Interviewer: What is the target, and where does the binder sit?

Designer: It is an anti-sigma factor antagonist from Amycolatopsis. A 63-residue, three-helix minibinder covers a site made of helices and neighboring loops, where hydrophobic patches lie among charged side chains. All structures and binding effects here are computed predictions, and experiments might show something different.

Interviewer: The target sequence is: MKLGTLDPRRLRRPPPPAAAVAIPAARGRAGPPTLTITTEWHGRTLVLVLDGDVDLHTAPAVRAALDSALARRPRRLVVDLAAVRFLNCAGLTVLLDGHRSAHTDLRLVATTRATWRPLQITRAHEHLVIHASRAAAVAAPAR

The starting binder is: MSEEELIEDIENQVTYNYEKYGKKGLKELIKALEKIIEKLGNSKPPLVEYMKGLIEVYKRILA

Co-folded model of the target and the binder:
Amino acid sequence: MKLGTLDPRRLRRPPPPAAAVAIPAARGRAGPPTLTITTEWHGRTLVLVLDGDVDLHTAPAVRAALDSALARRPRRLVVDLAAVRFLNCAGLTVLLDGHRSAHTDLRLVATTRATWRPLQITRAHEHLVIHASRAAAVAAPAR
Amino acid sequence: MSEEELIEDIENQVTYNYEKYGKKGLKELIKALEKIIEKLGNSKPPLVEYMKGLIEVYKRILA
């Protein structure tokens, strides 16, 4: 069995994200945070990775993270929603407001029903540039 | 998008918010959506229509 020759210590912990912000779970519930937002630079592209739920209580943190990212004036800002399991109207409004920024090329990564349905129902997908993967969003040519 | 897909989405939104935040959460959500609608005015009609539909459903649950 080849697995017996693998040194488990070489399966090392991945490097931590460059920055992370965790939003606590709703009041009265113990458990993992409702939303984690991390940032990563890929050259002049800044990537915001969202993991969890964008709801009434977490949308303000998304807005703050998006505003902070835009203030850094990256060439491109990618908002990666691939790990988002719930997206409400407050979150959509934050994304649409960010899109109107003339300073930054905003791209989304949206791969799941949880994110595509709200985008389609509201026709937000007609205004936002959406990619099927983070790699595609980072590599895409300028608009 | 079909009416069936819209109904499924509304049911998902309602179920999520009610299970996680209860009736108090739905009341807070109505207030937040009303403020967003007020700020948007007529600038994003499909989004505004969607939010109004959600508010109508939330109010029926709370009645």

Each round compares a swap in the binder with the reference, the best design so far. What does D9Y, in helix 1, do?

Designer: It is predicted to impair binding severely, so the starting design remains the reference. Binder D9 rests against target R117 and I121. With tyrosine, no reliable binding arrangement emerges, so there are no new contacts to interpret. A small acidic side chain plausibly suits this spot beside an arginine better than a bulky ring.

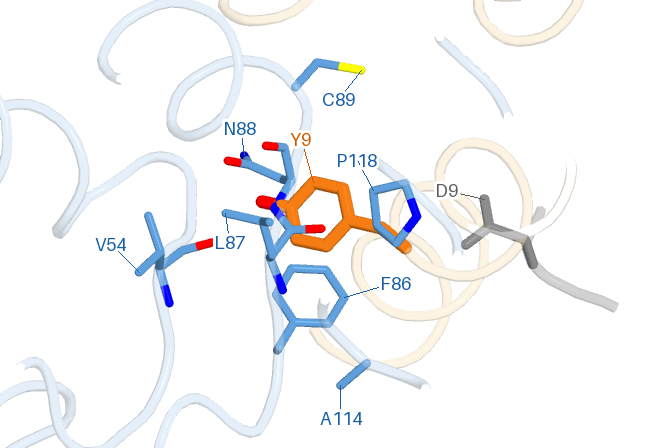
D9Y is overlaid on the earlier pose near target F86, L87, N88 and P118, with the old side chain gray, the new one orange and target residues blue. Only one of the repeated predictions is pictured each time, with dashes for its possible hydrogen bonds; some don't hold up in repeat predictions, and the text doesn't count them.

Interviewer: What about K44Y, in the loop before helix 3?

Designer: Predicted binding is improved, and this becomes the reference. Binder K44 touches target L96 but holds its positive charge near target R100. Tyrosine lies against both and reaches target H127. The binder also shifts, bringing its I36 onto target T93 and its P46 off target T122. The gain could reflect relief of charge repulsion, added packing, or both.

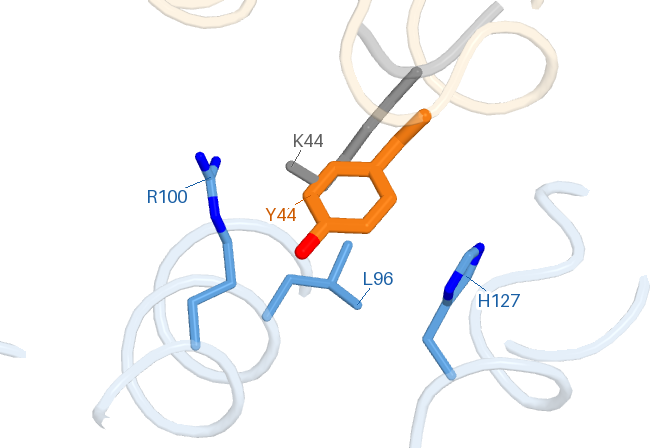
K44Y is shown with target L96, R100 and H127.

Interviewer: How does Y16W fare in helix 1?

Designer: It ranks far lower, so Y16 stays. The tyrosine hydrogen-bonds to target D53 and D55 while packing against them and target F86. Tryptophan still touches D53 and F86 but makes neither bond, and binder D9 slips away from target R117. The tyrosine hydroxyl appears to matter in a way that a larger ring cannot make up for.

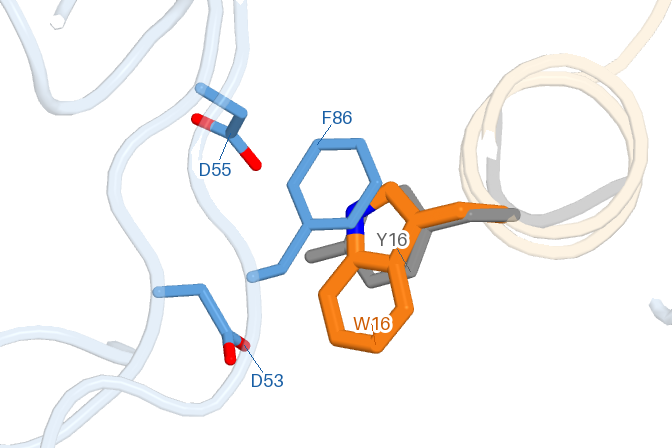
Y16W appears beside target D53, D55 and F86.

Interviewer: And M51Y, in helix 3?

Designer: That swap is predicted to destabilize the complex greatly and is dropped. Methionine simply contacts target C89. Tyrosine keeps that contact and adds hydrogen bonds to the C89 backbone and target T93. But the binder moves: despite some gains elsewhere, its L47 and Y50 leave C89, and its I36 leaves target A90. Making room for the ring seems to cost more than the new bonds return.

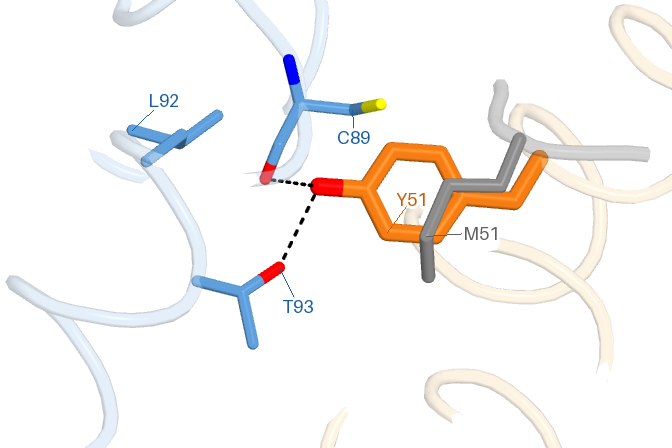
M51Y is drawn with target C89, L92 and T93.

Interviewer: What happens with M51I at the same position?

Designer: It is a poorer predicted binder, so methionine remains. Isoleucine also touches target C89, but in the altered pose binder L47 loses that residue, while binder V57 gains target V21. A branched side chain may fit less easily here than flexible methionine, although both are hydrophobic.

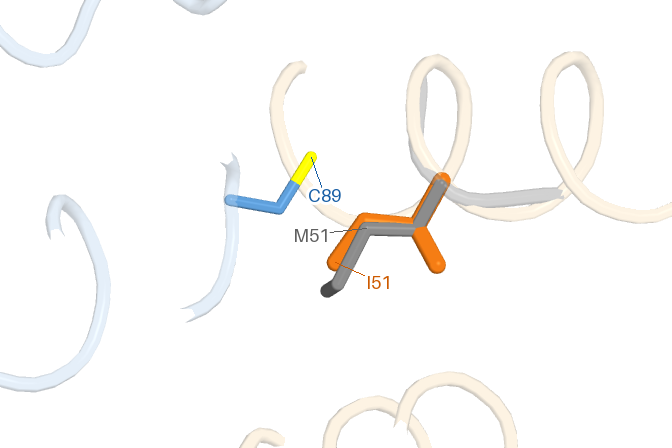
M51I is shown next to target C89.

Interviewer: What does P46V do at the start of helix 3?

Designer: Predicted binding is essentially unchanged, and the reference keeps proline. P46 touches target R123, while valine touches both R123 and target T122. The pose adjusts, and binder E5 gains a backbone hydrogen bond with target R117. These extra contacts bring no evident advantage.

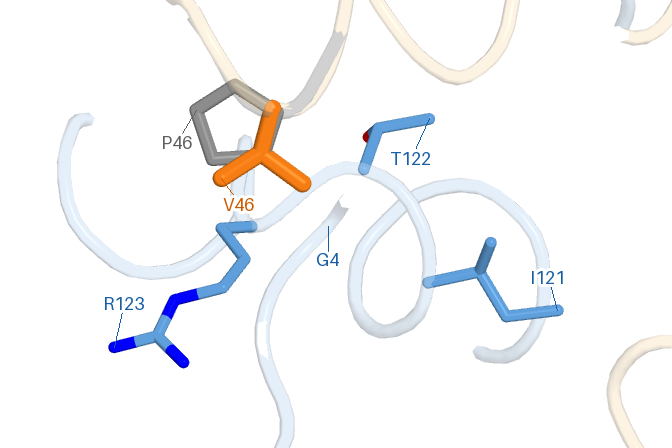
P46V appears with target G4, I121, T122 and R123.

Interviewer: How about I36L, in helix 2?

Designer: It ranks about level with the reference and is not carried forward. Either side chain lies against target A90 and T93, so this patch seems to accept both hydrophobic shapes. Binder L33 also settles against target C89, without a clear effect.

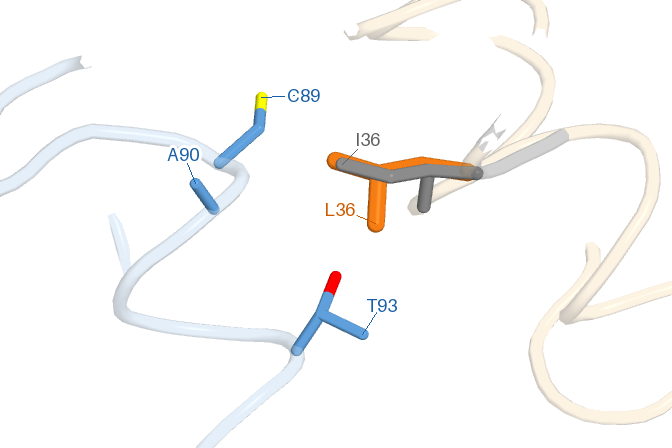
I36L is drawn beside target C89, A90 and T93.

Interviewer: What comes of L33Y, in the same helix?

Designer: It is predicted to stabilize the complex and joins K44Y in the reference. Leucine only grazes target C89, whereas tyrosine packs against it and hydrogen-bonds to its backbone. Binder P46 also regains target T122. The longer side chain probably spans a gap, placing its hydroxyl within reach of the target's main chain.

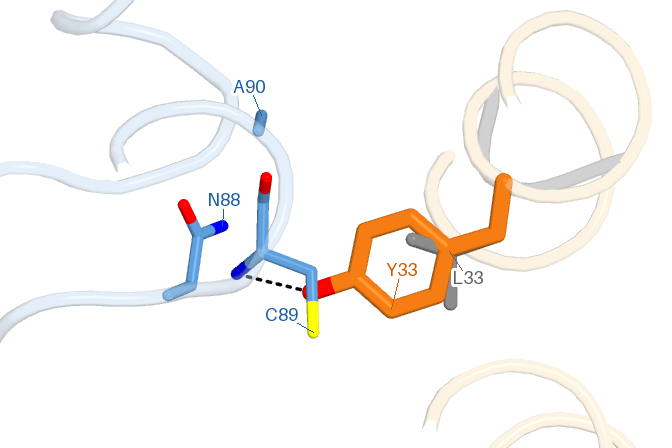
L33Y is shown with target N88, C89 and A90.

Interviewer: And Y50F, in helix 3?

Designer: It is about as good a predicted binder, and Y50 stays. Both rings sit against target C89, I121 and T122, and the variant adds a salt bridge between binder D9 and target R117. Phenylalanine lacks only the hydroxyl, which suggests that the ring does the work at this position.

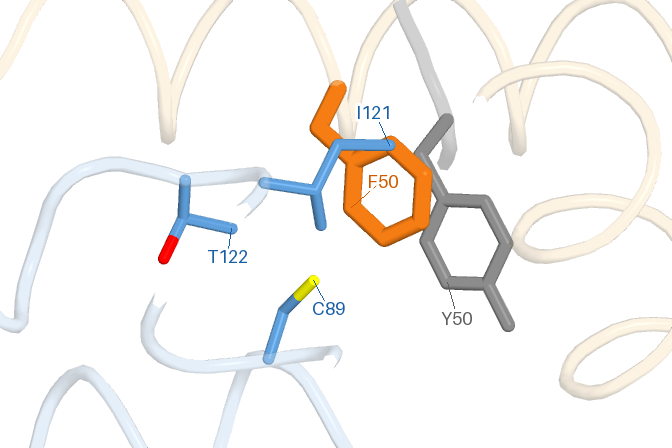
Y50F appears among target C89, I121 and T122.

Interviewer: Where does M51R rank?

Designer: It ranks far lower and is discarded. Arginine keeps methionine's contact with target C89 and adds a hydrogen bond to target T93. As the pose changes, binder L47 gains target L92, but binder Y33 loses its bond to the C89 backbone and binder K20 loses its salt bridge to target D55. Taken together, the tyrosine, isoleucine and arginine results suggest a snug space that prefers an unbranched, uncharged, flexible side chain.

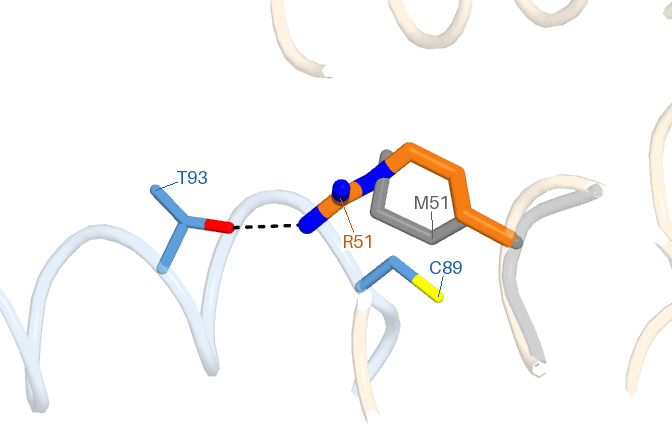
M51R is drawn with target C89 and T93.

Interviewer: What is the effect of L47I, also in helix 3?

Designer: Predicted binding hardly changes, so leucine is retained. L47 touches target C89 and T122, while isoleucine, in a shifted pose, keeps only T122. Losing this C89 contact is tolerable here, so the same loss may not by itself explain the results for M51Y and M51I.

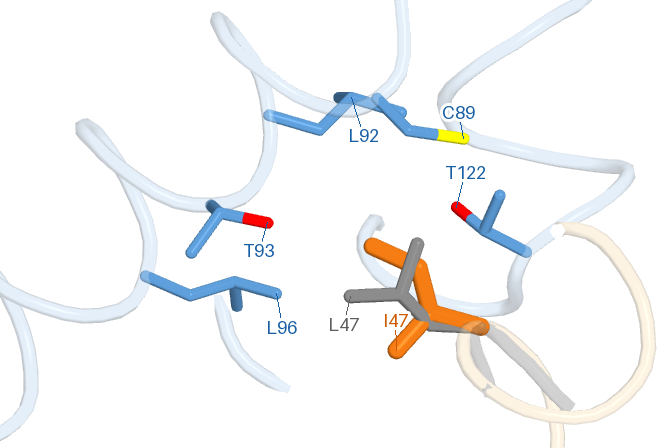
L47I is shown near target C89, L92, T93, L96 and T122.

Interviewer: Back in helix 1, what about L6K?

Designer: The ranking is much the same, and the reference stands. Leucine lies against target P15 and I121, whereas lysine merely brushes I121. The binder shifts, and its K20 loses the salt bridge to target D55. Neither that bridge nor the leucine's packing appears essential.

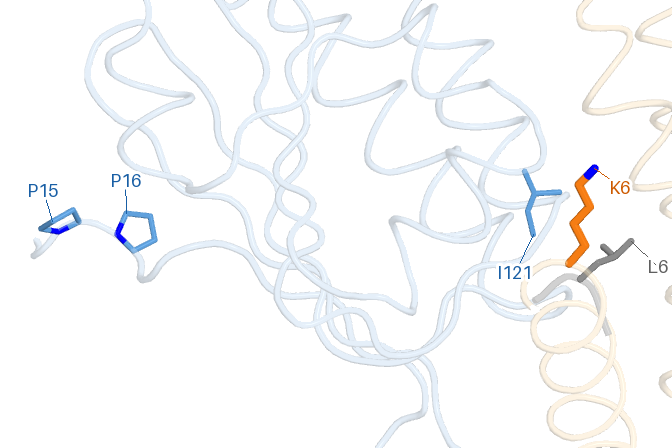
L6K appears with target P15, P16 and I121.

Interviewer: How does E3W do, near the start of that helix?

Designer: It leaves predicted binding about where it is and is not adopted. Glutamate skims target P16, and tryptophan makes similarly faint contact with target P15. Elsewhere, binder T15 meets target P24, while binder K20 loses its hydrogen bond to target T34. A large ring seems to find little to hold at this edge.

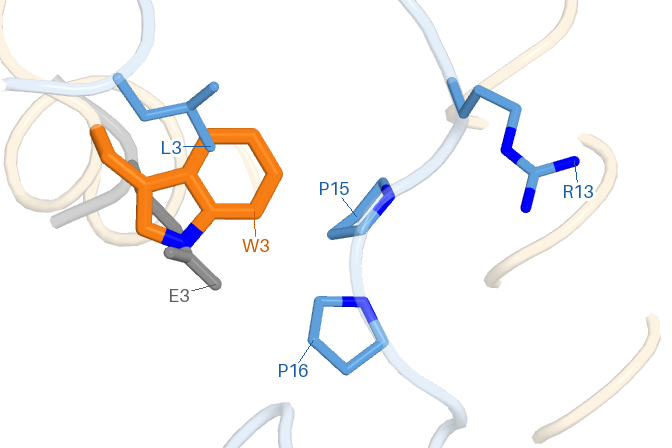
E3W is drawn near target L3, R13, P15 and P16.

Interviewer: Returning to the loop, what does Y44S do?

Designer: Predicted binding is roughly unchanged, and tyrosine stays in the reference. Y44 contacts target L96, R100 and H127, while serine has no lasting contact with the target. Binder I36 also comes off target A90 as the pose moves. Since the ring's packing is dispensable here, the earlier gain from K44Y may owe more to removing a positive charge beside R100.

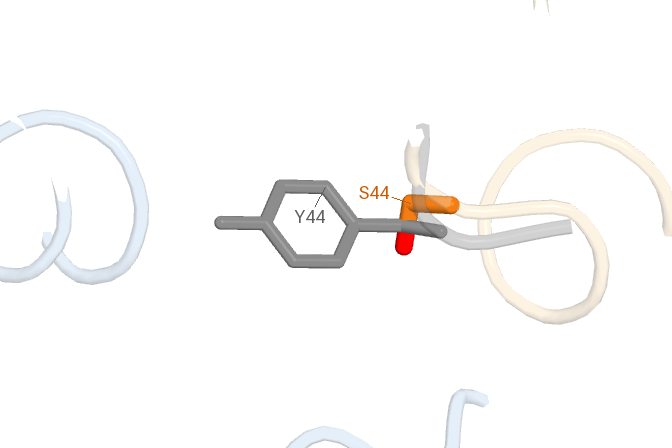
Y44S is shown with no target residue close enough to draw.

Interviewer: What happens with L54P, within helix 3?

Designer: Predicted binding is reduced, so leucine is kept. L54 has only a glancing contact with target C89, and proline makes no steady contact. The other losses are more distant: binder L6 leaves target I121, binder P46 leaves target T122, and binder E8 loses its salt bridge to target R113. Proline lacks the backbone hydrogen that helices use for bonding, so it may distort the helix and change how the binder sits.

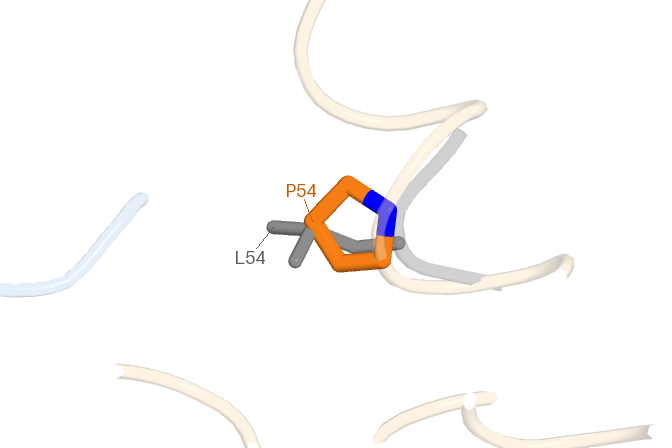
L54P appears with no target residue near enough to include.

Interviewer: And Y44I, in the loop?

Designer: It ranks alongside the reference, which stays as it is. Isoleucine preserves tyrosine's contacts with target L96 and H127 but not R100. With the pose shifted, binder L47 forms a backbone-to-backbone hydrogen bond with target T122, and binder I36 loses target A90. Three very different uncharged residues fare alike here, which supports the idea that lysine's charge is the drawback.

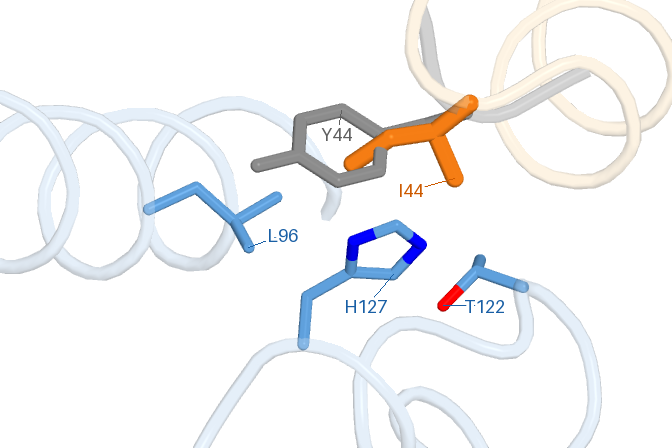
Y44I is drawn with target L96, T122 and H127.

Interviewer: Which design ranks highest overall?

Designer: The one carrying K44Y and L33Y. It is a far better predicted binder than the start, and its interface is modelled with confidence. Its sequence is: MSEEELIEDIENQVTYNYEKYGKKGLKELIKAYEKIIEKLGNSYPPLVEYMKGLIEVYKRILA

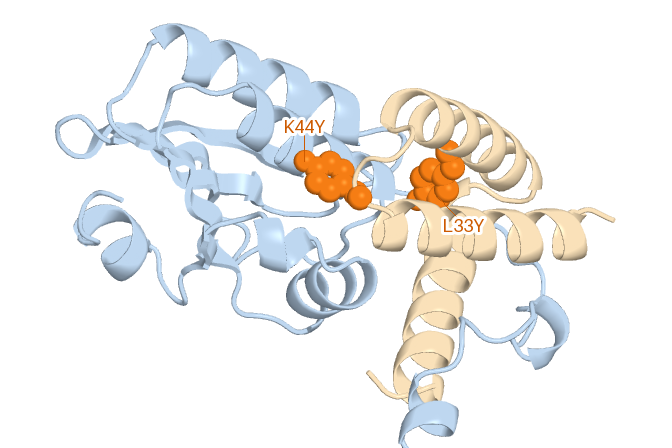
The whole final complex shows the target in pale blue and the binder in pale orange, with the side chains from L33Y and K44Y as orange spheres.

Interviewer: What does this target want from a binder?

Designer: In helix 1, the predictions favor tyrosine at position 16, bonding to target D53 and D55, and a small aspartate at 9, beside target R117 and I121. Around target C89, they favor a binder tyrosine at 33 that reaches the backbone and a flexible methionine at 51. Near target R100, they favor an uncharged residue at binder position 44, with little preference for size.

The surrounding binder positions look more forgiving: leucine or isoleucine serves at 36 and 47, tyrosine or phenylalanine at 50, and proline or valine at 46, while the swaps at 3 and 6 make little difference. The predictions argue against tyrosine at 9, tryptophan at 16, lysine at 44, proline at 54, and a ring, branch or positive charge at 51. They favor a new hydrogen bond when the side chain making it fits without unsettling its neighbors.